# Mutating a minibinder against a DUF2529 protein

The target is a DUF2529 domain-containing protein from Cytobacillus kochii.

Target sequence: MLKIFSTQLFGLFKKWQDSHEESIEDAARILAQASVGEGHIYIYGKQEMQAVGIEATEGVDALANAKVWDSSASFDDISASDRFLIITRESDDKEALLLAQHLSNQFIPFATISALPSDNTEQLASYSDVHFDLQLKQGLVPNESGKRVGYPSAIGALFIYHGIKFTLDEILADY

Starting binder: SKLYKELRKKMNRKFSNSGKKSISIIERVAEAAKELSEEELEEKIKEIFKEVLDEYGIDYDDLGV

Backbone model:
């Protein structure tokens, strides 16, 4: 099973790298504005996507001025100097959409990453300045019962996050 | 809304460091949105971007929007 998972995952890394190159730069430029403007880069990860917030704030290469956005926090605490990265399993996550709508109404730029696309008209991509669709409809490996397992949502989100972080570090080094 | 995002995207790609101007634009647009209709706001957004880009010596028309 791990061999199959590994082979499929390598294909996905190439696909994401090739399809999101410009969007990675755009997202990094957005997030860099918080660093220059003395604001926070808020990371809001839902469910397994909380791994991105942990990496950004507690990892070996932690992102300066990053904070995990608490789902109980007041939207009144958000300023024009803040920038957001929102990461969800589903592109129509209702709680994330409330935040995205607020940011859009306040004209604050943000980027979003989602694993599973939606047919709904209300989606994160509709509000985001930059949206990363991982295009993950099922797990990468069949188990003994024929069910699909190994859904690499958090791995894919971390892959995109690191691409953004590398580019962000380059942007900030030129200041 | 779509115009605003496209203008920001092109401004960000043209400038390596647009953070203070992006914040100024956000504050001016948010303040204007309190008083203007959606149609009036769209014209005001163009005006705000022209003013900010002019401060940098950049022609708004060079954004290609």
């Amino acid at each position: 099973m791990l061999k199959i998972f590994s082979t499929q995952l390598f294909g996905l890394f190439k696909k994401w790298q090739d399809s999101h190159e410009e969007s990675i730069e755009d997202a990094a430029r957005i997030l860099a504005q918080a660093s220059v403007g003395e604001g926070h880069i808020y990371i809001y990860g839902k469910q397994e996507m909380q791994a991105v917030g942990i990496e950004a704030t507690e990892g070996v290469d932690a992102l300066a001025n990053a904070k995990v956005w608490d789902s109980s926090a007041s939207f009144d605490d958000i300023s024009a100097s803040d920038r957001f990265l929102i990461i969800t399993r589903e592109s129509d996550d209702k709680e994330a959409l409330l935040l995205a709508q607020h940011l859009s109404n306040q004209f604050i730029p943000f980027a979003t990453i989602s694993a599973l696309p939606s047919d709904n008209t209300e989606q994160l991509a509709s509000y985001s300045d930059v949206h990363f669709d991982l295009q993950l409809k099922q797990g990468l490996v069949p188990n003994e019962s024929g069910k699909r397992v190994g859904y690499p949502s958090a791995i894919g989100a971390l892959f995109i996050y690191h691409g953004i972080k590398f580019t962000l570090d380059e942007i900030l080094a030129d200041y | 809304s779509k115009l605003y995002k496209e203008l920001r995207k092109k401004m960000n790609r043209k400038f390596s460091n647009s953070g203070k101007k992006s914040i100024s634009i956000i504050e001016r647009v948010a303040e204007a949105a309190k008083e203007l209709s959606e149609e009036e706001l769209e014209e005001k957004i163009k005006e705000i971007f022209k003013e900010v880009l002019d401060e940098y010596g950049i022609d708004y028309d060079d954004l290609g929007v």

All structures and outcomes here are computed predictions, so experiments might show different effects on binding.

## Round 1: S22→N/V29→I

The binder's loop residue S22 hydrogen-bonds to target Q33 and R83, while V29, in its second helix, rests against target F107. The variant is expected to be a weaker binder, so the starting design remains the template. I29 still meets F107, but N22 lies against Q33 with neither hydrogen bond. Either mutation could be responsible.

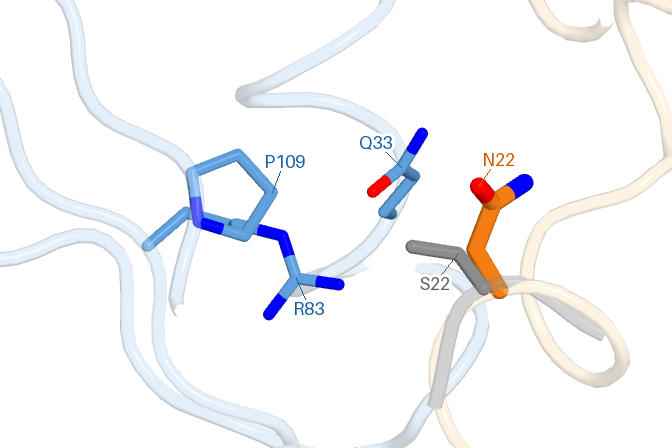
S22→N beside target Q33, R83 and P109, with the old side chain gray, the new one orange and target residues blue. In every panel, a dashed line is a polar contact in that particular model; the text goes by what most predictions agree on, which may be fewer bonds.

## Round 2: S22→T

This mutation adds a methyl group to the serine that bonds with target Q33 and R83. The modelled interface deteriorates sharply. T22 touches Q33 but loses both hydrogen bonds, and binder I26 parts from target I108. The branched side chain probably cannot aim its hydroxyl as serine does.

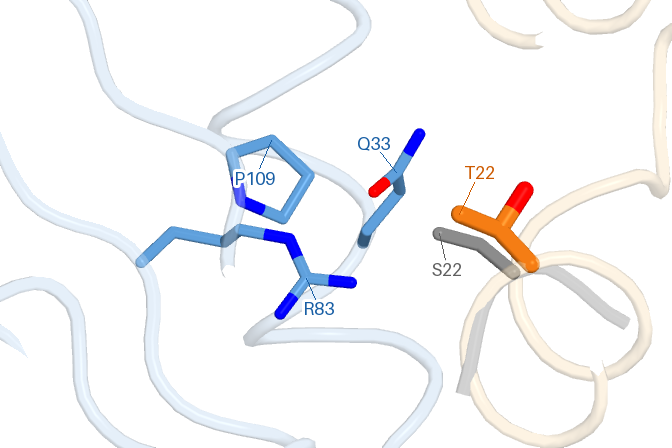
S22→T with target Q33, R83 and P109.

## Round 3: R8→D

R8, in the binder's first helix, forms a salt bridge with target D129, leans on P109 and hydrogen-bonds to the F107 backbone. Aspartate is predicted to be strongly deleterious. The binder can no longer be placed reliably, plausibly because a short acid now faces the acidic D129.

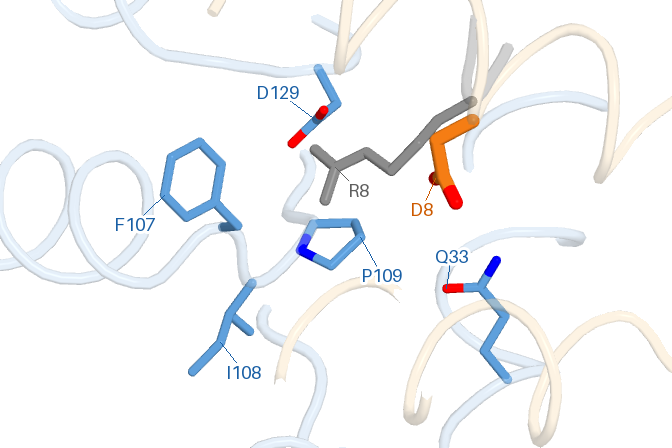
R8→D with target Q33, F107, I108, P109 and D129.

## Round 4: V29→I

The valine touching target F107 now changes on its own. A weaker binder is expected, and the template stays. I29 still contacts F107, so the contacts offer no explanation, though the extra carbon may crowd a snug site.

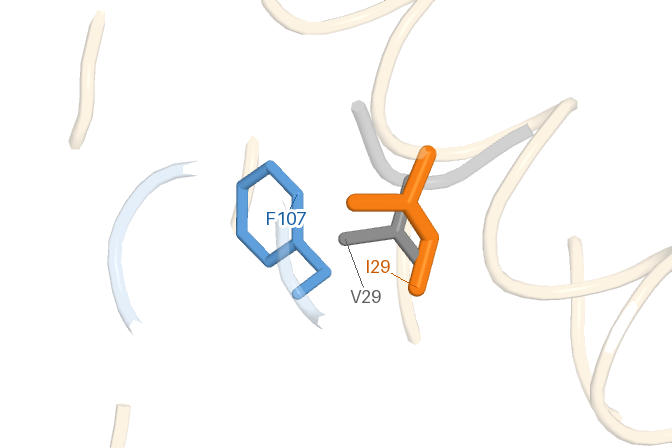
V29→I next to target F107.

## Round 5: I26→F/A33→V

In the binder's second helix, I26 nestles among target A80, F107, I108 and P109, and A33 touches F107. Enlarging both is predicted to be highly deleterious. No dependable bound structure emerges. Overcrowding around F107 is a likely cause, but the two effects cannot be separated.

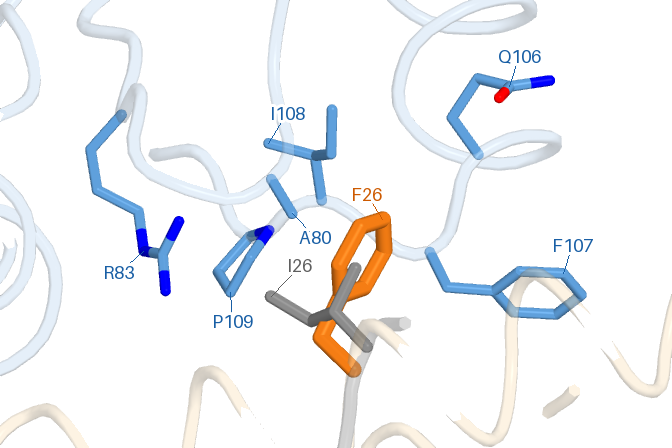
I26→F laid onto the template's pose, near target A80, F107, I108 and P109.

## Round 6: K5→Y/R13→V

On the first helix, K5 hydrogen-bonds to the backbone of target Y127. R13 pairs with target E22 and D26, although it also lies near the positive R29. The modelled interface deteriorates badly, leaving the binder's position uncertain. Removing two positive charges from a helix that faces several acids may be the reason.

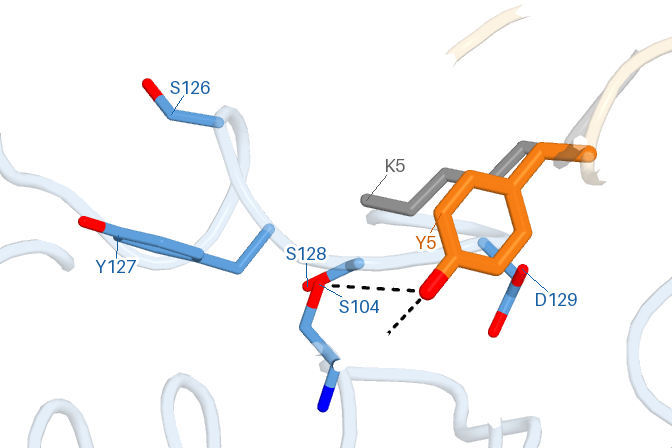
K5→Y with target S104, Y127 and D129.

## Round 7: K21→S

The binder's loop residue K21 has no lasting contact with the target. Serine is predicted to be beneficial, and this variant becomes the template. S21 makes no lasting contact either, so any effect is presumably indirect, perhaps through the shape or charge of the loop.

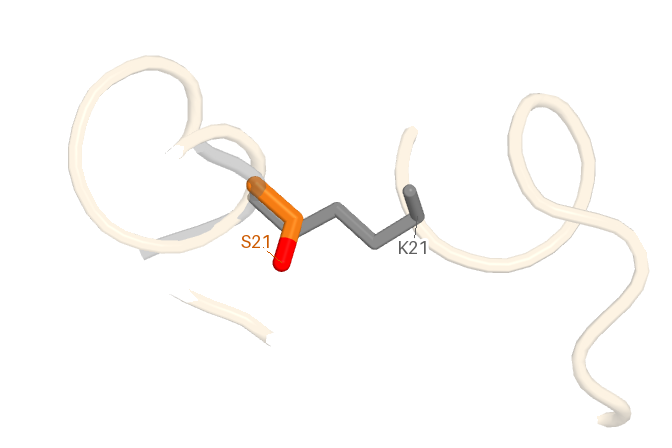
K21→S, with no target residue close enough to draw.

## Round 8: Y4→S

Y4, early in the first helix, lies against target F107 and hydrogen-bonds to its backbone. The serine variant is expected to be a far weaker binder. It has no well-defined placement, which suggests that F107 needs the cover of a large ring.

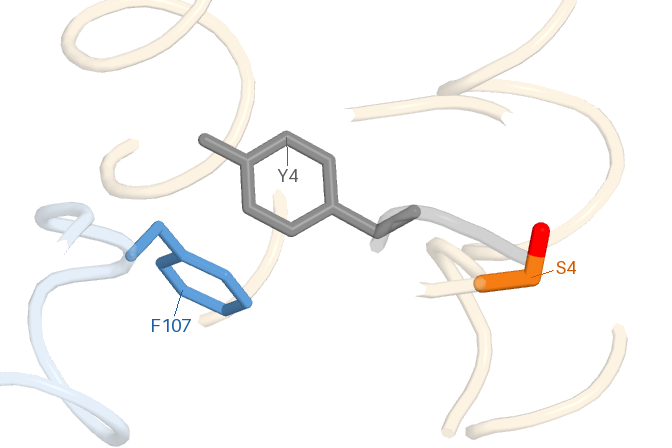
Y4→S overlaid on the template's pose beside target F107.

## Round 9: L41→K

L41 reaches target F107 from the binder's third helix. With lysine here, the modelled interface deteriorates severely. The bound arrangement becomes unreliable, perhaps because a charge enters a hydrophobic cluster that may also hold the binder's helices together.

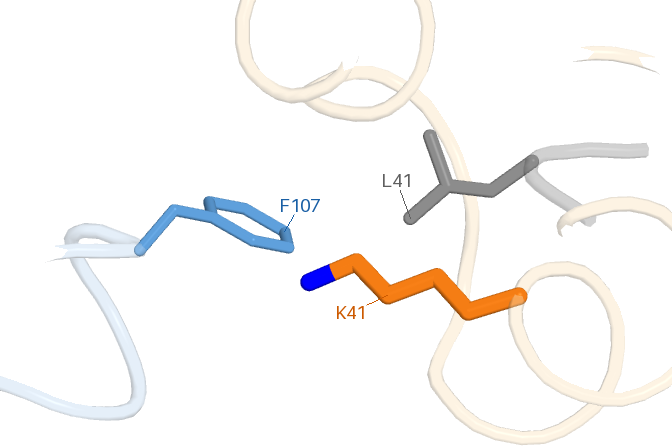
L41→K near target F107.

## Round 10: Y4→F/I23→T

Y4 meets target F107 through its ring and hydroxyl, and I23, at the start of the second helix, touches target G37, A80 and S81. The pair is predicted to be strongly deleterious. F4 keeps the ring contact without the hydrogen bond, T23 no longer reaches G37, and binder I26 loses target I108. These losses come with no new bond to offset them, but neither mutation can be singled out.

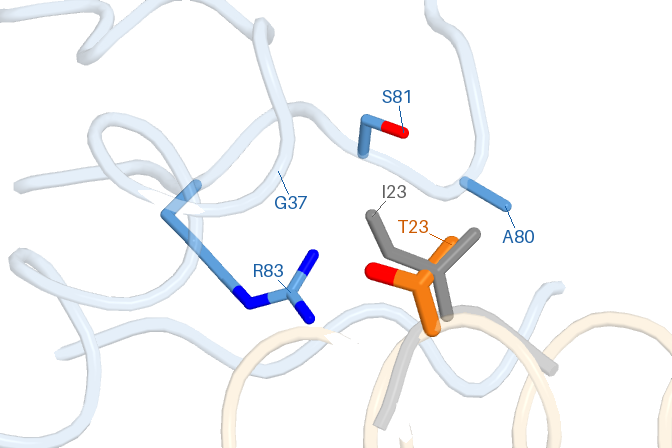
I23→T with target G37, A80, S81 and R83.

## Round 11: G19→Q

The binder's loop glycine only grazes target Q33 and V36. Glutamine is expected to give a weaker binder, so it is dropped. Yet Q19 contacts Q33, V36 and Y175, and hydrogen-bonds to Y175. Added contacts do not guarantee a gain, and this loop may need glycine's backbone freedom.

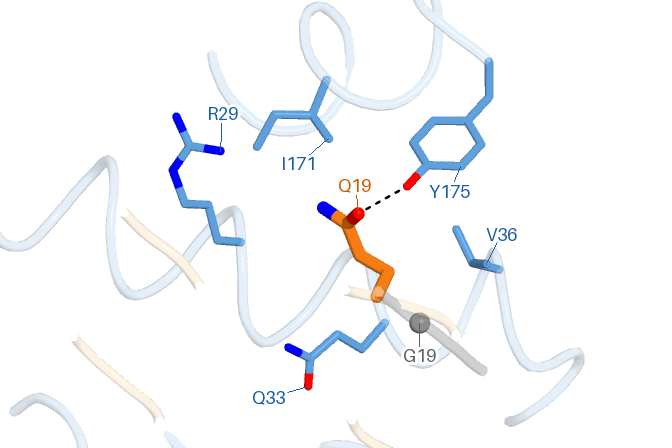
G19→Q among target R29, Q33, V36 and Y175.

## Round 12: S22→D/I23→T

S22 hydrogen-bonds to target Q33 and R83, and its neighbor I23 sits against target G37, A80 and S81. The modelled interface improves, and both mutations enter the template.

D22 forms a salt bridge with R83, T23 hydrogen-bonds to S81, and the backbones of binder K20 and D22 bond to Q33. These gains apparently outweigh the loss of binder R8's bond to F107, N12's bond to Q33 and I26's contact with I108. A negative charge suits R83 and may supply what asparagine and threonine at position 22 lacked, although D22 is never tested alone.

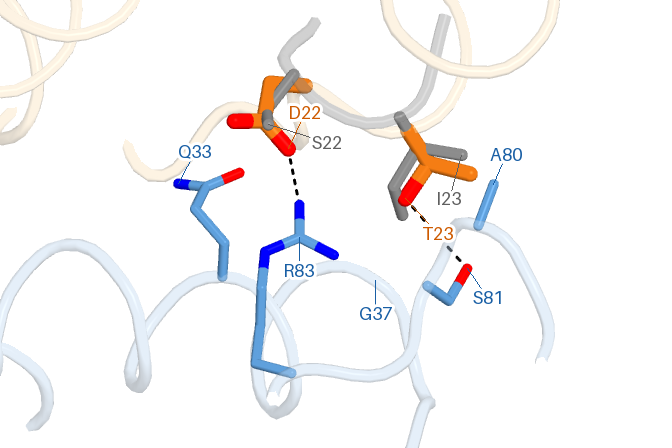
S22→D/I23→T with target Q33, G37, A80, S81 and R83.

## Round 13: Y4→F/K9→R

Y4 contacts target F107 and its backbone, while K9, on the same helix, just brushes target D26. The variant is expected to be a stronger binder and takes over as the template.

F4 gives up the hydrogen bond but stays against F107. R9 lies along D26 and forms salt bridges with target E22 and D26. Binder K5 and R8 also gain contacts with target D129 and I30, respectively. Arginine's broad charged tip plausibly spans the two acids, though the credit belongs to the pair. Both mutations from round 10 are now in the template, so their effects seem to depend on their surroundings.

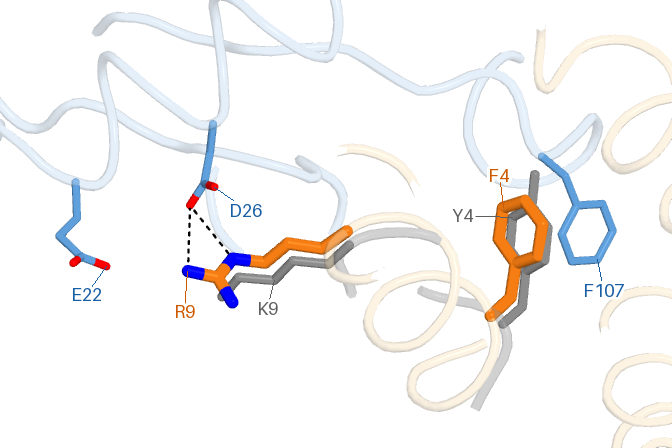
Y4→F/K9→R with target E22, D26 and F107.

## Round 14: F4→L/F15→S

In the first helix, F4 rests on target F107 and F15 lightly touches target Y175. Replacing both rings is predicted to be very deleterious. No reliable complex results. This fits a need for an aromatic residue at position 4, but losing F15 could also unsettle the binder's fold.

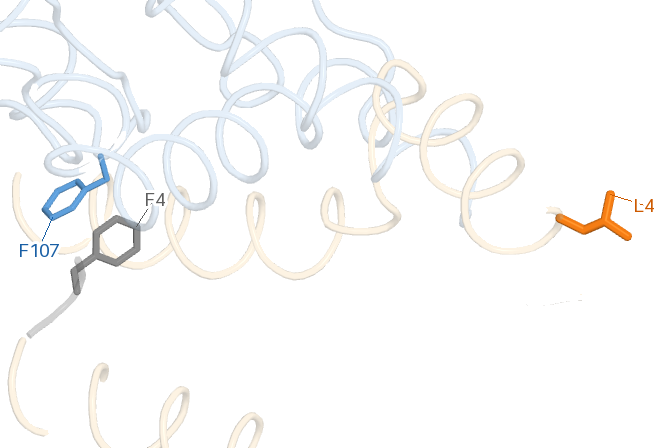
F4→L placed on the template's pose next to target F107.

## Round 15: S18→Q

In the current template, S18, at the end of the first helix, makes no persistent target contact. Glutamine is predicted to be neutral and is not kept. Q18 finds no regular partner either, which probably explains the tolerance.

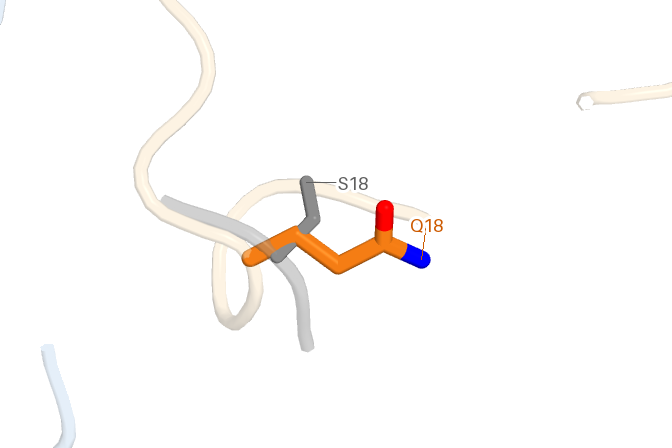
S18→Q, with no target residue within drawing distance.

## Round 16: R8→Q/K10→R

R8 lies against target I30 and P109 and pairs with D129, whereas binder K10 does not engage the target. A much weaker binder is expected. Q8 retains only P109, and R10 adds no contact. Binder K5 takes up a salt bridge with D129, seemingly a poor substitute for the arginine.

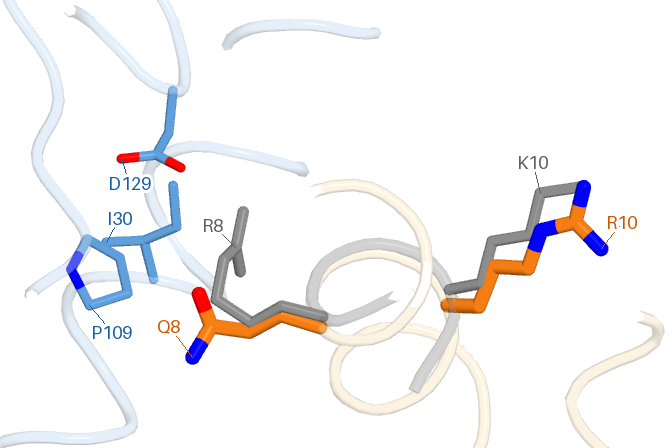
R8→Q/K10→R with target I30, P109 and D129.

## Round 17: K14→I

K14, in the first helix, holds no stable contact with the target. The modelled interface deteriorates with isoleucine, and the template is unchanged. I14 also stays clear, but binder K5, R8 and R9 fit less closely against target D129, I30 and D26, while binder N17 gains a hydrogen bond to target R29. The helix may have shifted.

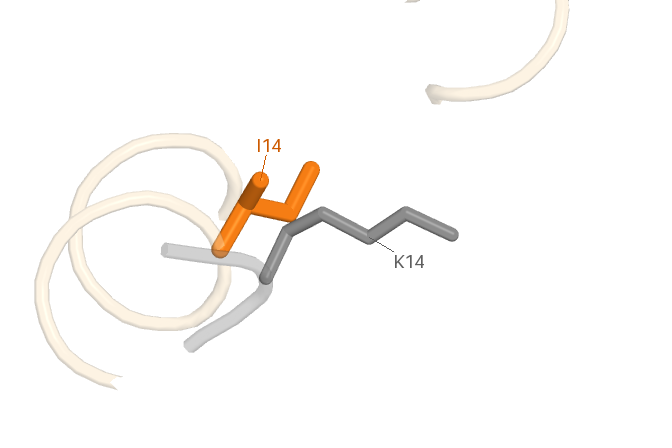
K14→I, with no target residue near enough to show.

## Round 18: I26→V/D62→E

I26 touches target A80, F107 and P109, while D62, in the binder's tail, has no regular target partner. This pair is predicted to be neutral, and the template stands. V26 keeps A80 and trades F107 and P109 for I108, and E62 remains unengaged. The site appears to accept a slightly smaller branched side chain.

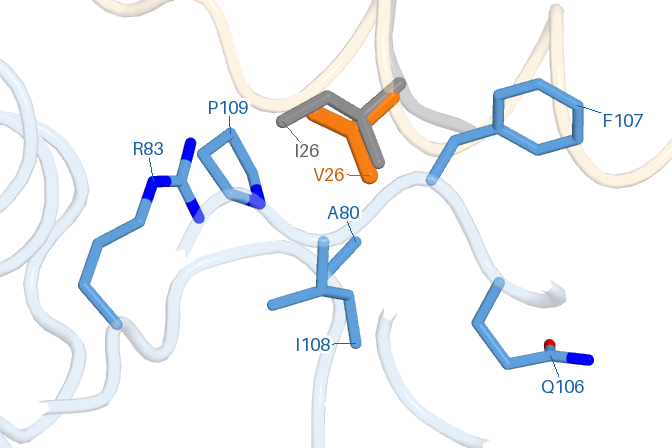
I26→V with target A80, F107, I108 and P109.

## Round 19: R8→Q/I26→V

R8 contacts target I30, P109 and D129, and I26 contacts target A80, F107 and P109. The variant is expected to be a weaker binder and is set aside.

Q8 only skims Q33 and P109, and V26 keeps A80 and F107. Binder K5 again pairs with D129 and N12 regains Q33, but R9 loses target E22 and the loop loses its backbone bonds to Q33. Because V26 seemed tolerated in round 18, losing R8 is the likelier cause.

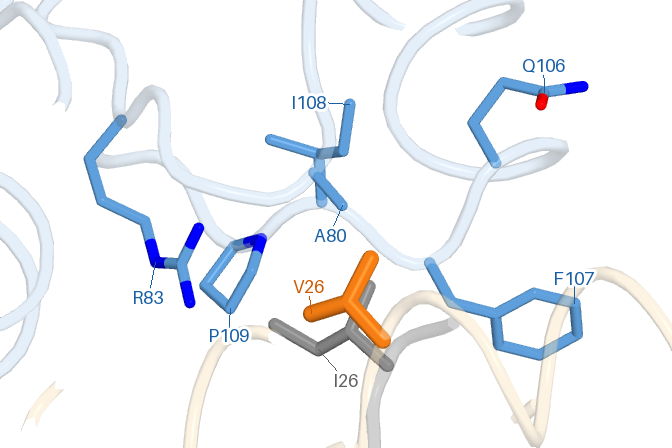
I26→V beside target A80, F107, I108 and P109.

## What the target wants from a binder

The best design comes from round 13 and carries Y4→F, K9→R, K21→S, S22→D and I23→T. Its interface is modelled with confidence, and it is expected to be a far stronger binder than the starting design.

Final binder: SKLFKELRRKMNRKFSNSGKSDTSIIERVAEAAKELSEEELEEKIKEIFKEVLDEYGIDYDDLGV

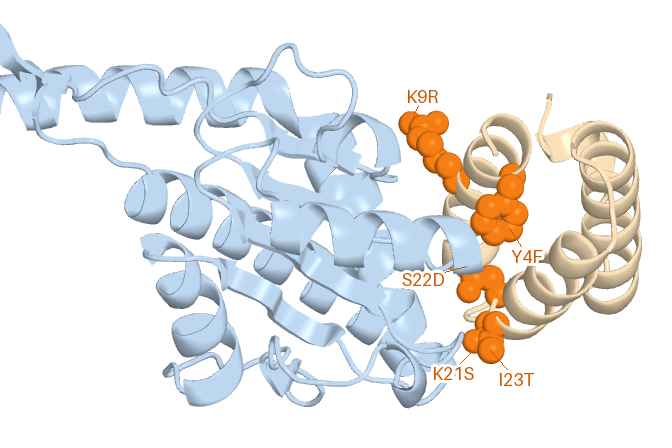
The final complex, with the target pale blue, the binder pale orange and the mutated side chains as orange spheres.

The predictions favor a close hydrophobic fit around target F107: an aromatic ring at binder position 4, isoleucine or valine at 26, and the small V29 and A33. L41 is also best kept.

Along the first helix, they favor positive side chains, with R8 facing target D129, R9 facing E22 and D26, R13 facing D26, and K5 reaching the Y127 backbone. Around the binder's loop, they favor glycine at 19, serine at 21, and D22 together with T23 to engage target R83 and S81, while the loop backbone bonds to Q33.

The changes to avoid, on these predictions, are replacing R8, removing the ring at position 4, adding bulk or charge beside F107, and putting asparagine or threonine at position 22.